The starting design is a 79-residue, three-helix minibinder against a Fido domain-containing protein from Mycobacteriaceae.

Target: MPTPEEVELVIAGVLGSPPRMADRGLLAACVARPAVQFDGQDAYPRVWDKAAALLHSVATSHCLREENVMAGWAACWLLLGLNDHHLSPDLDAAAATDFLREVGADELTWQQIAERLPEFAR

Starting design: MSELEEILAEFAELFRRKYKDEIEKIREKAREIAEEKYDDPEEALLFAIMLMAAFHAFIFEDFREDLKEFRERLRRRRR

Backbone model:
Amino acid sequence: MPTPEEVELVIAGVLGSPPRMADRGLLAACVARPAVQFDGQDAYPRVWDKAAALLHSVATSHCLREENVMAGWAACWLLLGLNDHHLSPDLDAAAATDFLREVGADELTWQQIAERLPEFAR
Amino acid sequence: MSELEEILAEFAELFRRKYKDEIEKIREKAREIAEEKYDDPEEALLFAIMLMAAFHAFIFEDFREDLKEFRERLRRRRR
């Protein structure tokens, strides 16, 4: 599981500069969400569920002043990559863009996001 | 400016310098796709998507090592 600092580092790498924070506490909450438990059971049991929760939370929470969708994409693939699931170098970038627009508009549930994320992996 | 922000800026600069040629090629390709399929705001998102794909295909192992090193430096500077 990535830390908030690791997530910020990856986002900085992707953006080319430190992310402009709106609420650092919200970012920490987004990063903590994948590990949440309900009655001793993971709310997000599969790694794809955890990644979906992370992407959805960052993309829609306004933890950053801008670029929350791009930051969410970077954060979720950091989590997936640390768990040996890698983004495809031959992914359909236009399809991924359309998917991420739906995520940012809060049009998909985290369960729907979890079902879609493997489409972009190899 | 906080100590965290300084470390983040240093990392972003290291990343840009280390992978300069690859990042530029990805940016050009994202621009081409955006101009053919989308209006302006899609270029930045396409770039981020393709940059992460390159991370996992070609850069991820080097990136993990840099990330680990910077995390250790951050812990030491924070006391």

Helix 1 of the binder lies along target residues E8 to P18. Helix 2 covers a hydrophobic patch that includes target M70, W73, W77 and L100, and the loop after it reaches target H86 and L87. Helix 3 rests on target L9 and forms salt bridges with target E5 and E6.

All structures and binding outcomes here come from computation, and none has been measured. Each mutant is made from, and compared with, the best design so far, called the working design.

## L67->N

Binder L67, in helix 3, packs against target E6 and L9. With asparagine there, predicted affinity falls sharply. The calculation finds no reliable binding pose, so there are no new contacts to interpret. A polar amide is probably a poor partner for target L9, and asparagine also tends to weaken helices. The leucine stays.

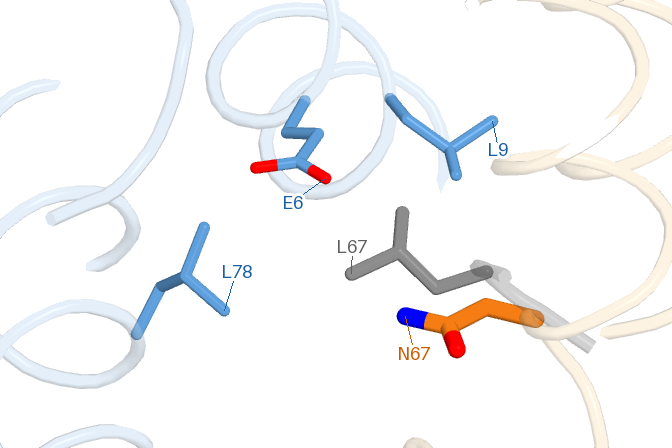
L67->N near target E6, L9 and L78, with the old side chain gray, the new one orange and target residues blue. Each close-up shows one of several predicted models, with close polar atoms joined by dashes; a bond that most other predictions lack is treated as absent in the text.

## H56->Y

Binder H56, in the loop after helix 2, touches target W77, H86 and L87, hydrogen bonding to H86 and the W77 backbone. The mutation is disfavored by the calculation. Tyrosine packs on target W77, L78 and L87 and finds hydrogen bonds to L78 and R122, but loses both original ones. The larger ring may fit poorly beside H86.

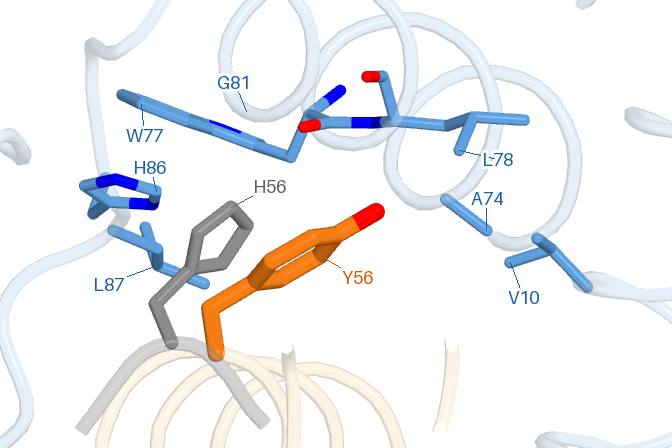
H56->Y among target W77, L78, H86 and L87.

## E5->D and A53->V

Binder E5, in helix 1, only grazes target P18, while A53 in helix 2 packs on target L87. Predicted binding is weaker for the pair. The pose shifts: D5 forms a salt bridge with target R24, V53 just brushes target W73, and helix 2 loses some packing on target M70, W73 and L100. The branched valine may displace the helix, though the two effects cannot be separated.

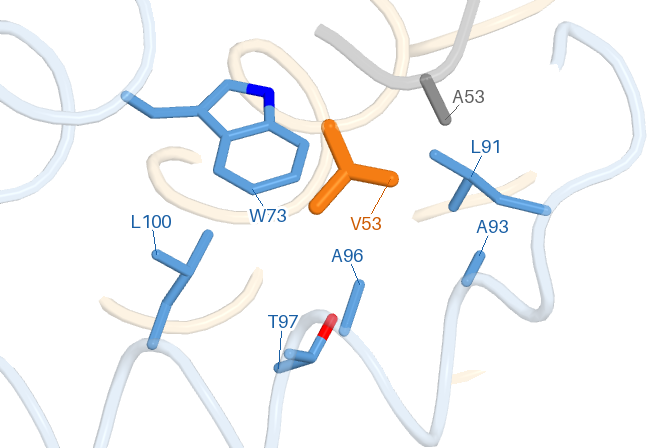
A53->V near target W73, L91 and A93, with the old binder laid onto the new pose.

## F60->R

Binder F60, in the loop before helix 3, packs on target G81 and H86. Predicted affinity increases, and this mutant becomes the working design. R60 has no persistent target contact, but binder L4, M50 and A53 gain packing on target E5, A93 and L91, respectively, while helix 3 gives up some contacts. The benefit looks indirect, perhaps because an exposed arginine lets the binder settle differently.

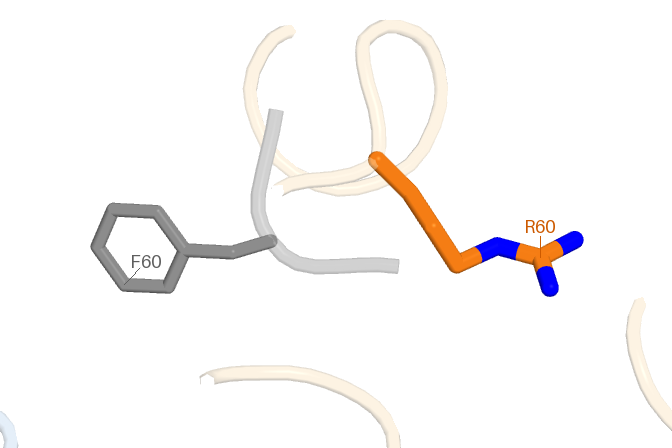
F60->R, with the old binder laid onto the new pose and no target residue close enough to draw.

## A53->W and H56->I

Binder A53 now sits against target L87 and L91, and H56 against target W77 and L87. Together these mutations are expected to reduce affinity greatly. W53 reaches target V10, V14 and A74, I56 makes no lasting contact, and the pose shifts, breaking the binder's Y38 hydrogen bond and E42 salt bridge. Tryptophan may be too bulky here, but the isoleucine could also be responsible.

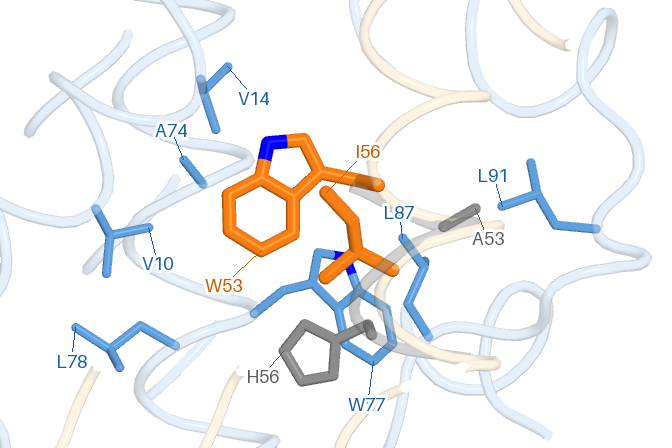
A53->W and H56->I with target V10, V14, A74, W77, L87 and L91.

## I49->L

Binder I49, in the middle of helix 2, nestles among target W73, L91, A93, A96, T97 and L100. Predicted affinity drops steeply. L49 keeps no stable contact with the target. Leucine is the same size as isoleucine but branches one carbon farther out, so this pocket seems to select for shape as well as hydrophobicity.

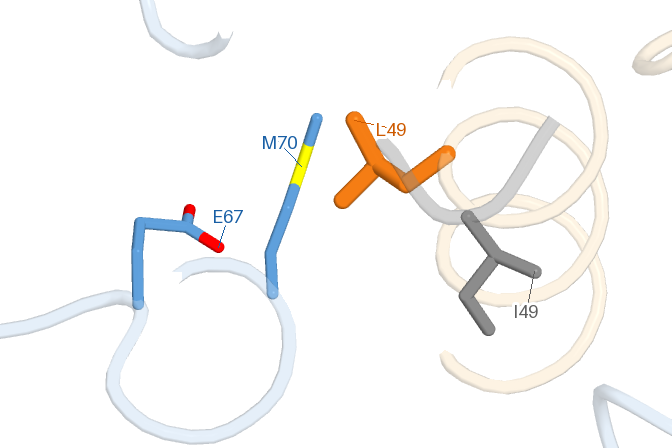
I49->L near target E67 and M70, with the old binder laid onto the new pose.

## H56->D

In the working design, binder H56 packs on target W77 and L87 without its original hydrogen bonds. Aspartate is favored by the calculation and is carried forward alongside R60. D56 packs against target H86 and hydrogen bonds to the L87 backbone. A short hydrogen bond acceptor plausibly suits this target loop better than a ring does, which fits the tyrosine result too.

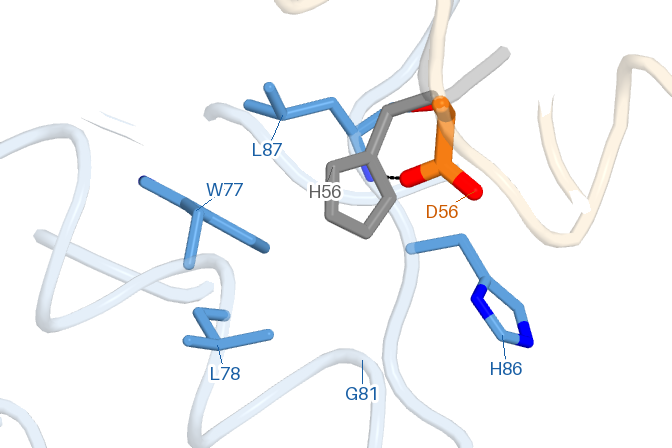
H56->D beside target W77, H86 and L87.

## D40->E and L74->K

Binder D40, in the loop before helix 2, has no regular target contact, while L74 in helix 3 packs on target E5, E6 and L9. Predicted binding is much weaker. E40 stays off the target, and K74 forms a salt bridge with target E5 but leaves E6 and L9. Lost hydrophobic cover on L9 is the likelier cause, although neither mutation is tested alone.

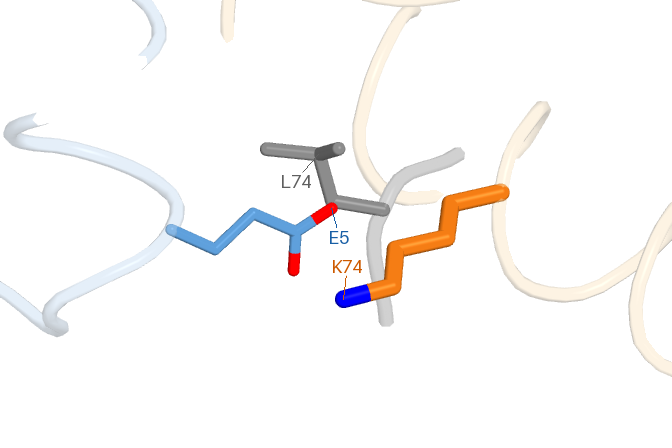
L74->K beside target E5, with the old binder laid onto the new pose.

## L46->F

Binder L46, in helix 2, touches target A93. Predicted affinity decreases with phenylalanine. The ring spreads over target A93, A94 and T97, and binder D56 gains a hydrogen bond to target H86. These added contacts do not explain the decline, though a rigid ring may sit awkwardly against this target helix.

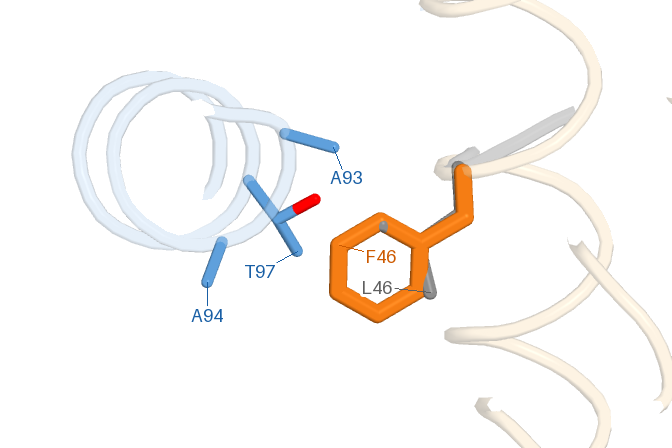
L46->F against target A93, A94 and T97.

## L8->K and L67->M

Binder L8, in helix 1, packs on target E8, L9 and P18, and binder L67 also touches target L9. The calculation strongly disfavors this mutant and yields no trustworthy pose. Methionine remains hydrophobic, whereas lysine brings a charge to a largely nonpolar contact. That makes K8 the more natural suspect, but position 67 has already proved sensitive.

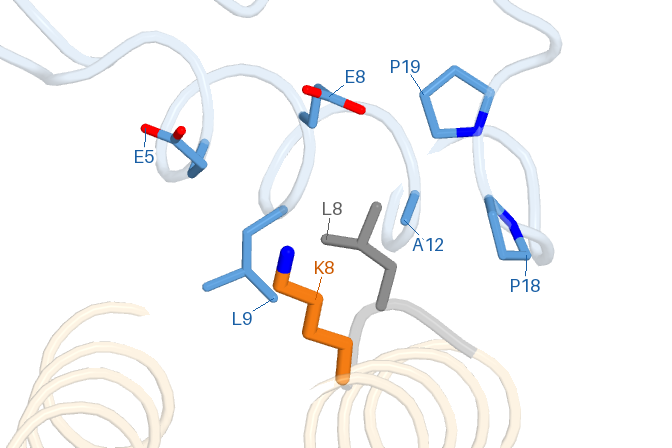
L8->K near target E8, L9 and P18, with the mutant laid onto the earlier design's pose.

## F11->Y

Binder F11, in helix 1, lies against target L9 and G13. Adding a hydroxyl is expected to reduce affinity. Y11 touches the same residues, while elsewhere the binder gains contacts with target W77 and loses some with G81, L82 and A93. The hydroxyl finds no hydrogen bond on the target and may be costly to bury.

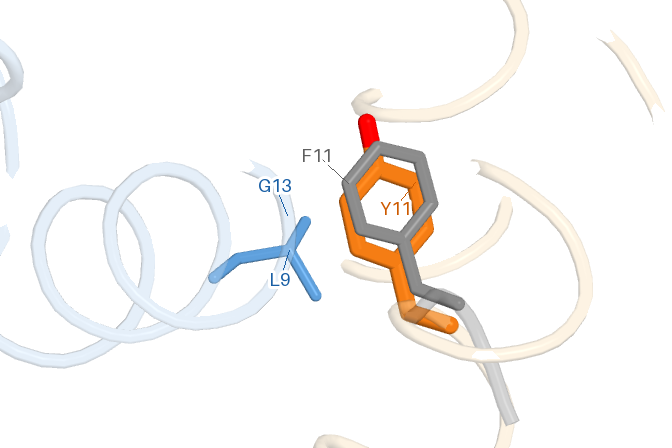
F11->Y against target L9 and G13.

## F70->M

Binder F70, in helix 3, packs on target L9. Predicted affinity falls a long way. M70 of the mutant still reaches that leucine, but binder F58 loses target G81 and L82, and binder I49 loses target A93. The aromatic ring may brace the binder's helices in a way that flexible methionine cannot.

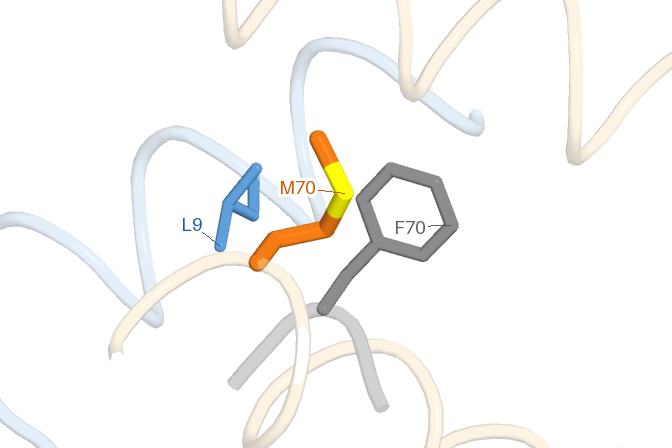
F70->M next to target L9.

## E5->M

Binder E5 lies at the edge of the interface, in only faint contact with target P18 and R24. Predicted binding is far weaker with methionine, and no dependable pose emerges. Such light contacts do not account for so large an effect. Glutamate may help stabilize the start of helix 1 or offer a general attraction to target R24.

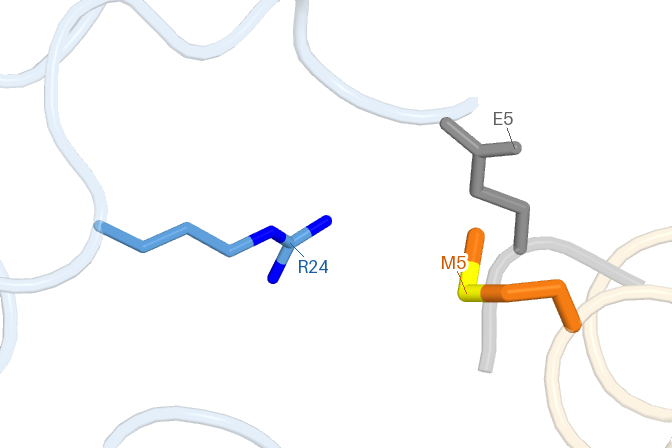
E5->M near target R24, with the mutant laid onto the earlier design's pose.

## F58->K

Binder F58, in the loop after helix 2, packs on target G81, L82 and H86 in the working design. Predicted affinity decreases. K58 has no sustained target contact, and neighboring I59 loses target R122. Unlike the phenylalanine at position 60, this one appears to supply packing that a charged side chain cannot make up for.

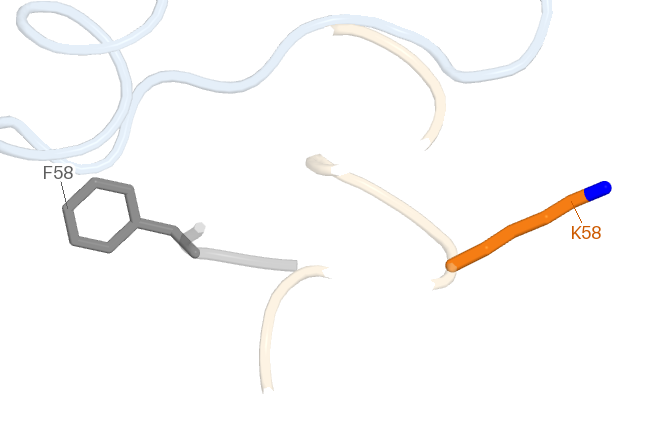
F58->K, with the old binder laid onto the new pose and no target residue close enough to draw.

## A12->V

Binder A12, in helix 1, fits against target A12, G16 and S17. Valine is heavily disfavored by the calculation. It touches the same residues, but binder L4 loses target E5 and binder F58 loses target G81 and L82. The chains probably approach too closely here for a branched side chain, so the extra bulk disturbs packing farther away.

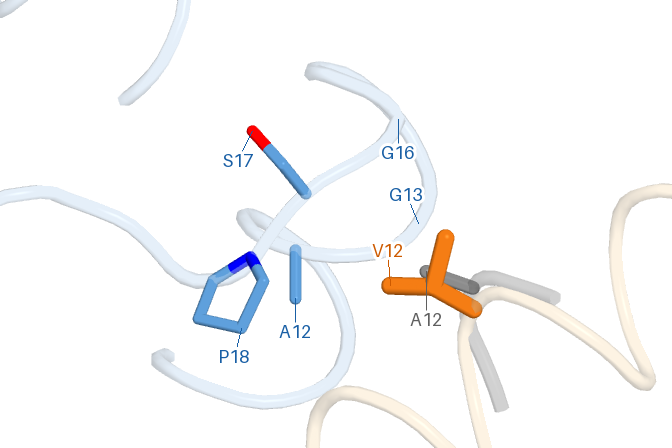
A12->V against target A12, G16 and S17.

## K37->Y and M52->L

Binder K37, at the end of helix 1, touches target A94, and M52 in helix 2 packs on target V10, V14, W73 and A74. Predicted affinity rises, and both mutations join the working design. Y37 makes no consistent target contact. L52 packs on target V14, A74 and W77, with a backbone hydrogen bond to W77, and binder D56 switches its hydrogen bond from target L87 to H86.

Leucine may fit this patch better, but neither mutation can be credited alone. Both hydrogen bonds also appear in disfavored mutants, so neither explains the gain by itself.

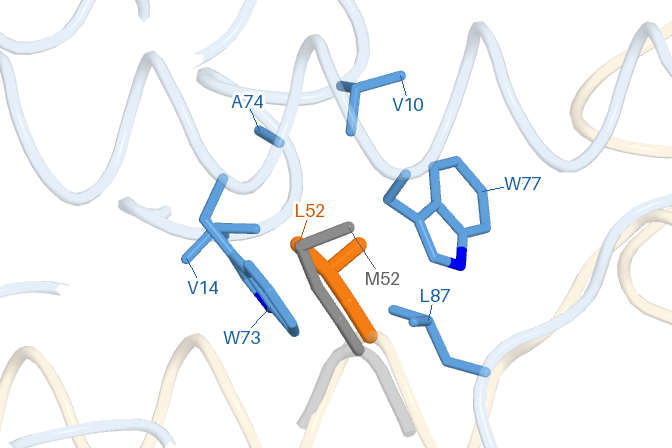
M52->L among target V10, V14, W73, A74 and W77.

## A44->M

Binder A44, early in helix 2, has no steady hold on the target. The longer side chain is expected to reduce affinity. M44 reaches target L15 and some packing is gained elsewhere, while binder F58 loses target L78. The contacts give no clear reason for the result, and the alanine stays.

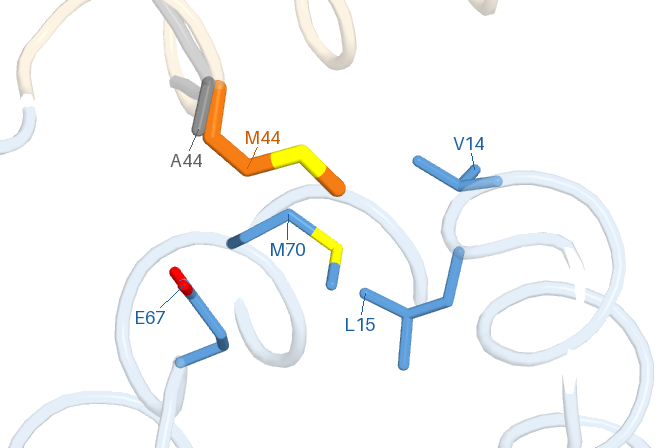
A44->M near target V14, L15 and M70.

## R75->E

Binder R75, in helix 3, forms a salt bridge with target E6. Predicted binding is weaker after the charge reversal. E75 has no lasting target contact, and binder I59 loses target H86 and R122. Glutamate removes the ion pair and is probably repelled by target E5 and E6, so arginine is retained.

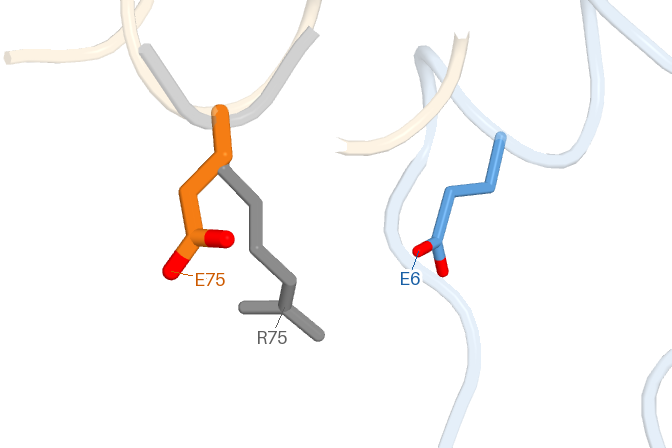
R75->E beside target E6.

## The final design and what the target wants

The best design overall carries K37->Y, M52->L, H56->D and F60->R. Its predicted binding is much stronger than that of the starting design, and its interface is modelled with confidence.

Final design: MSELEEILAEFAELFRRKYKDEIEKIREKAREIAEEYYDDPEEALLFAIMLLAAFDAFIREDFREDLKEFRERLRRRRR

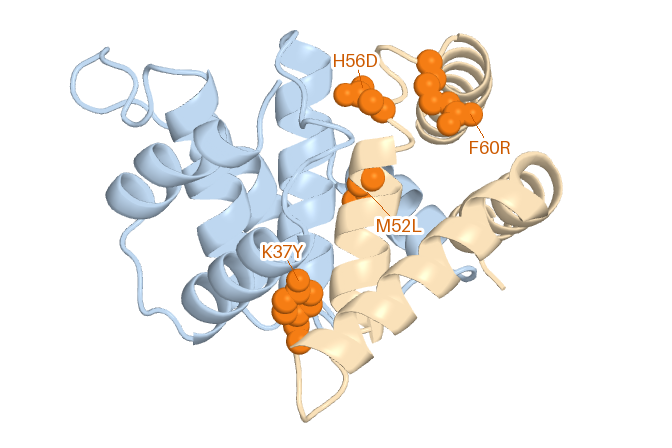
The final complex, with the target pale blue, the binder pale orange and side chains that differ from the start as orange spheres.

The predictions favor a closely fitted hydrophobic center on binder helix 2: isoleucine at 49 against target W73, L91 and L100, with leucine at 46 and alanine at 44 and 53. Leucine at 52, against target V14 and W77, is favored in combination with Y37. Around target L9 they favor keeping binder L8, F11, L67, F70 and L74, although L8 and L74 are changed only in double mutants. Binder position 12 should stay small where it meets target G16 and S17.

In the binder loop after helix 2, the calculation prefers aspartate at 56 beside target H86, phenylalanine at 58 over target G81 and L82, and arginine at 60 off the interface. At the edges, it favors keeping binder E5 and a positive charge at 75 facing target E6. Binder Y38, E42, R71 and R78 retain polar links to target D98, R101, E6 and E5, respectively, but are never mutated.

The predictions argue against extra bulk where the chains sit close, polar groups around target L9, and negative charge facing target E5 and E6. They also caution against trusting a swap because it looks conservative or adds contacts, as I49->L and L46->F show.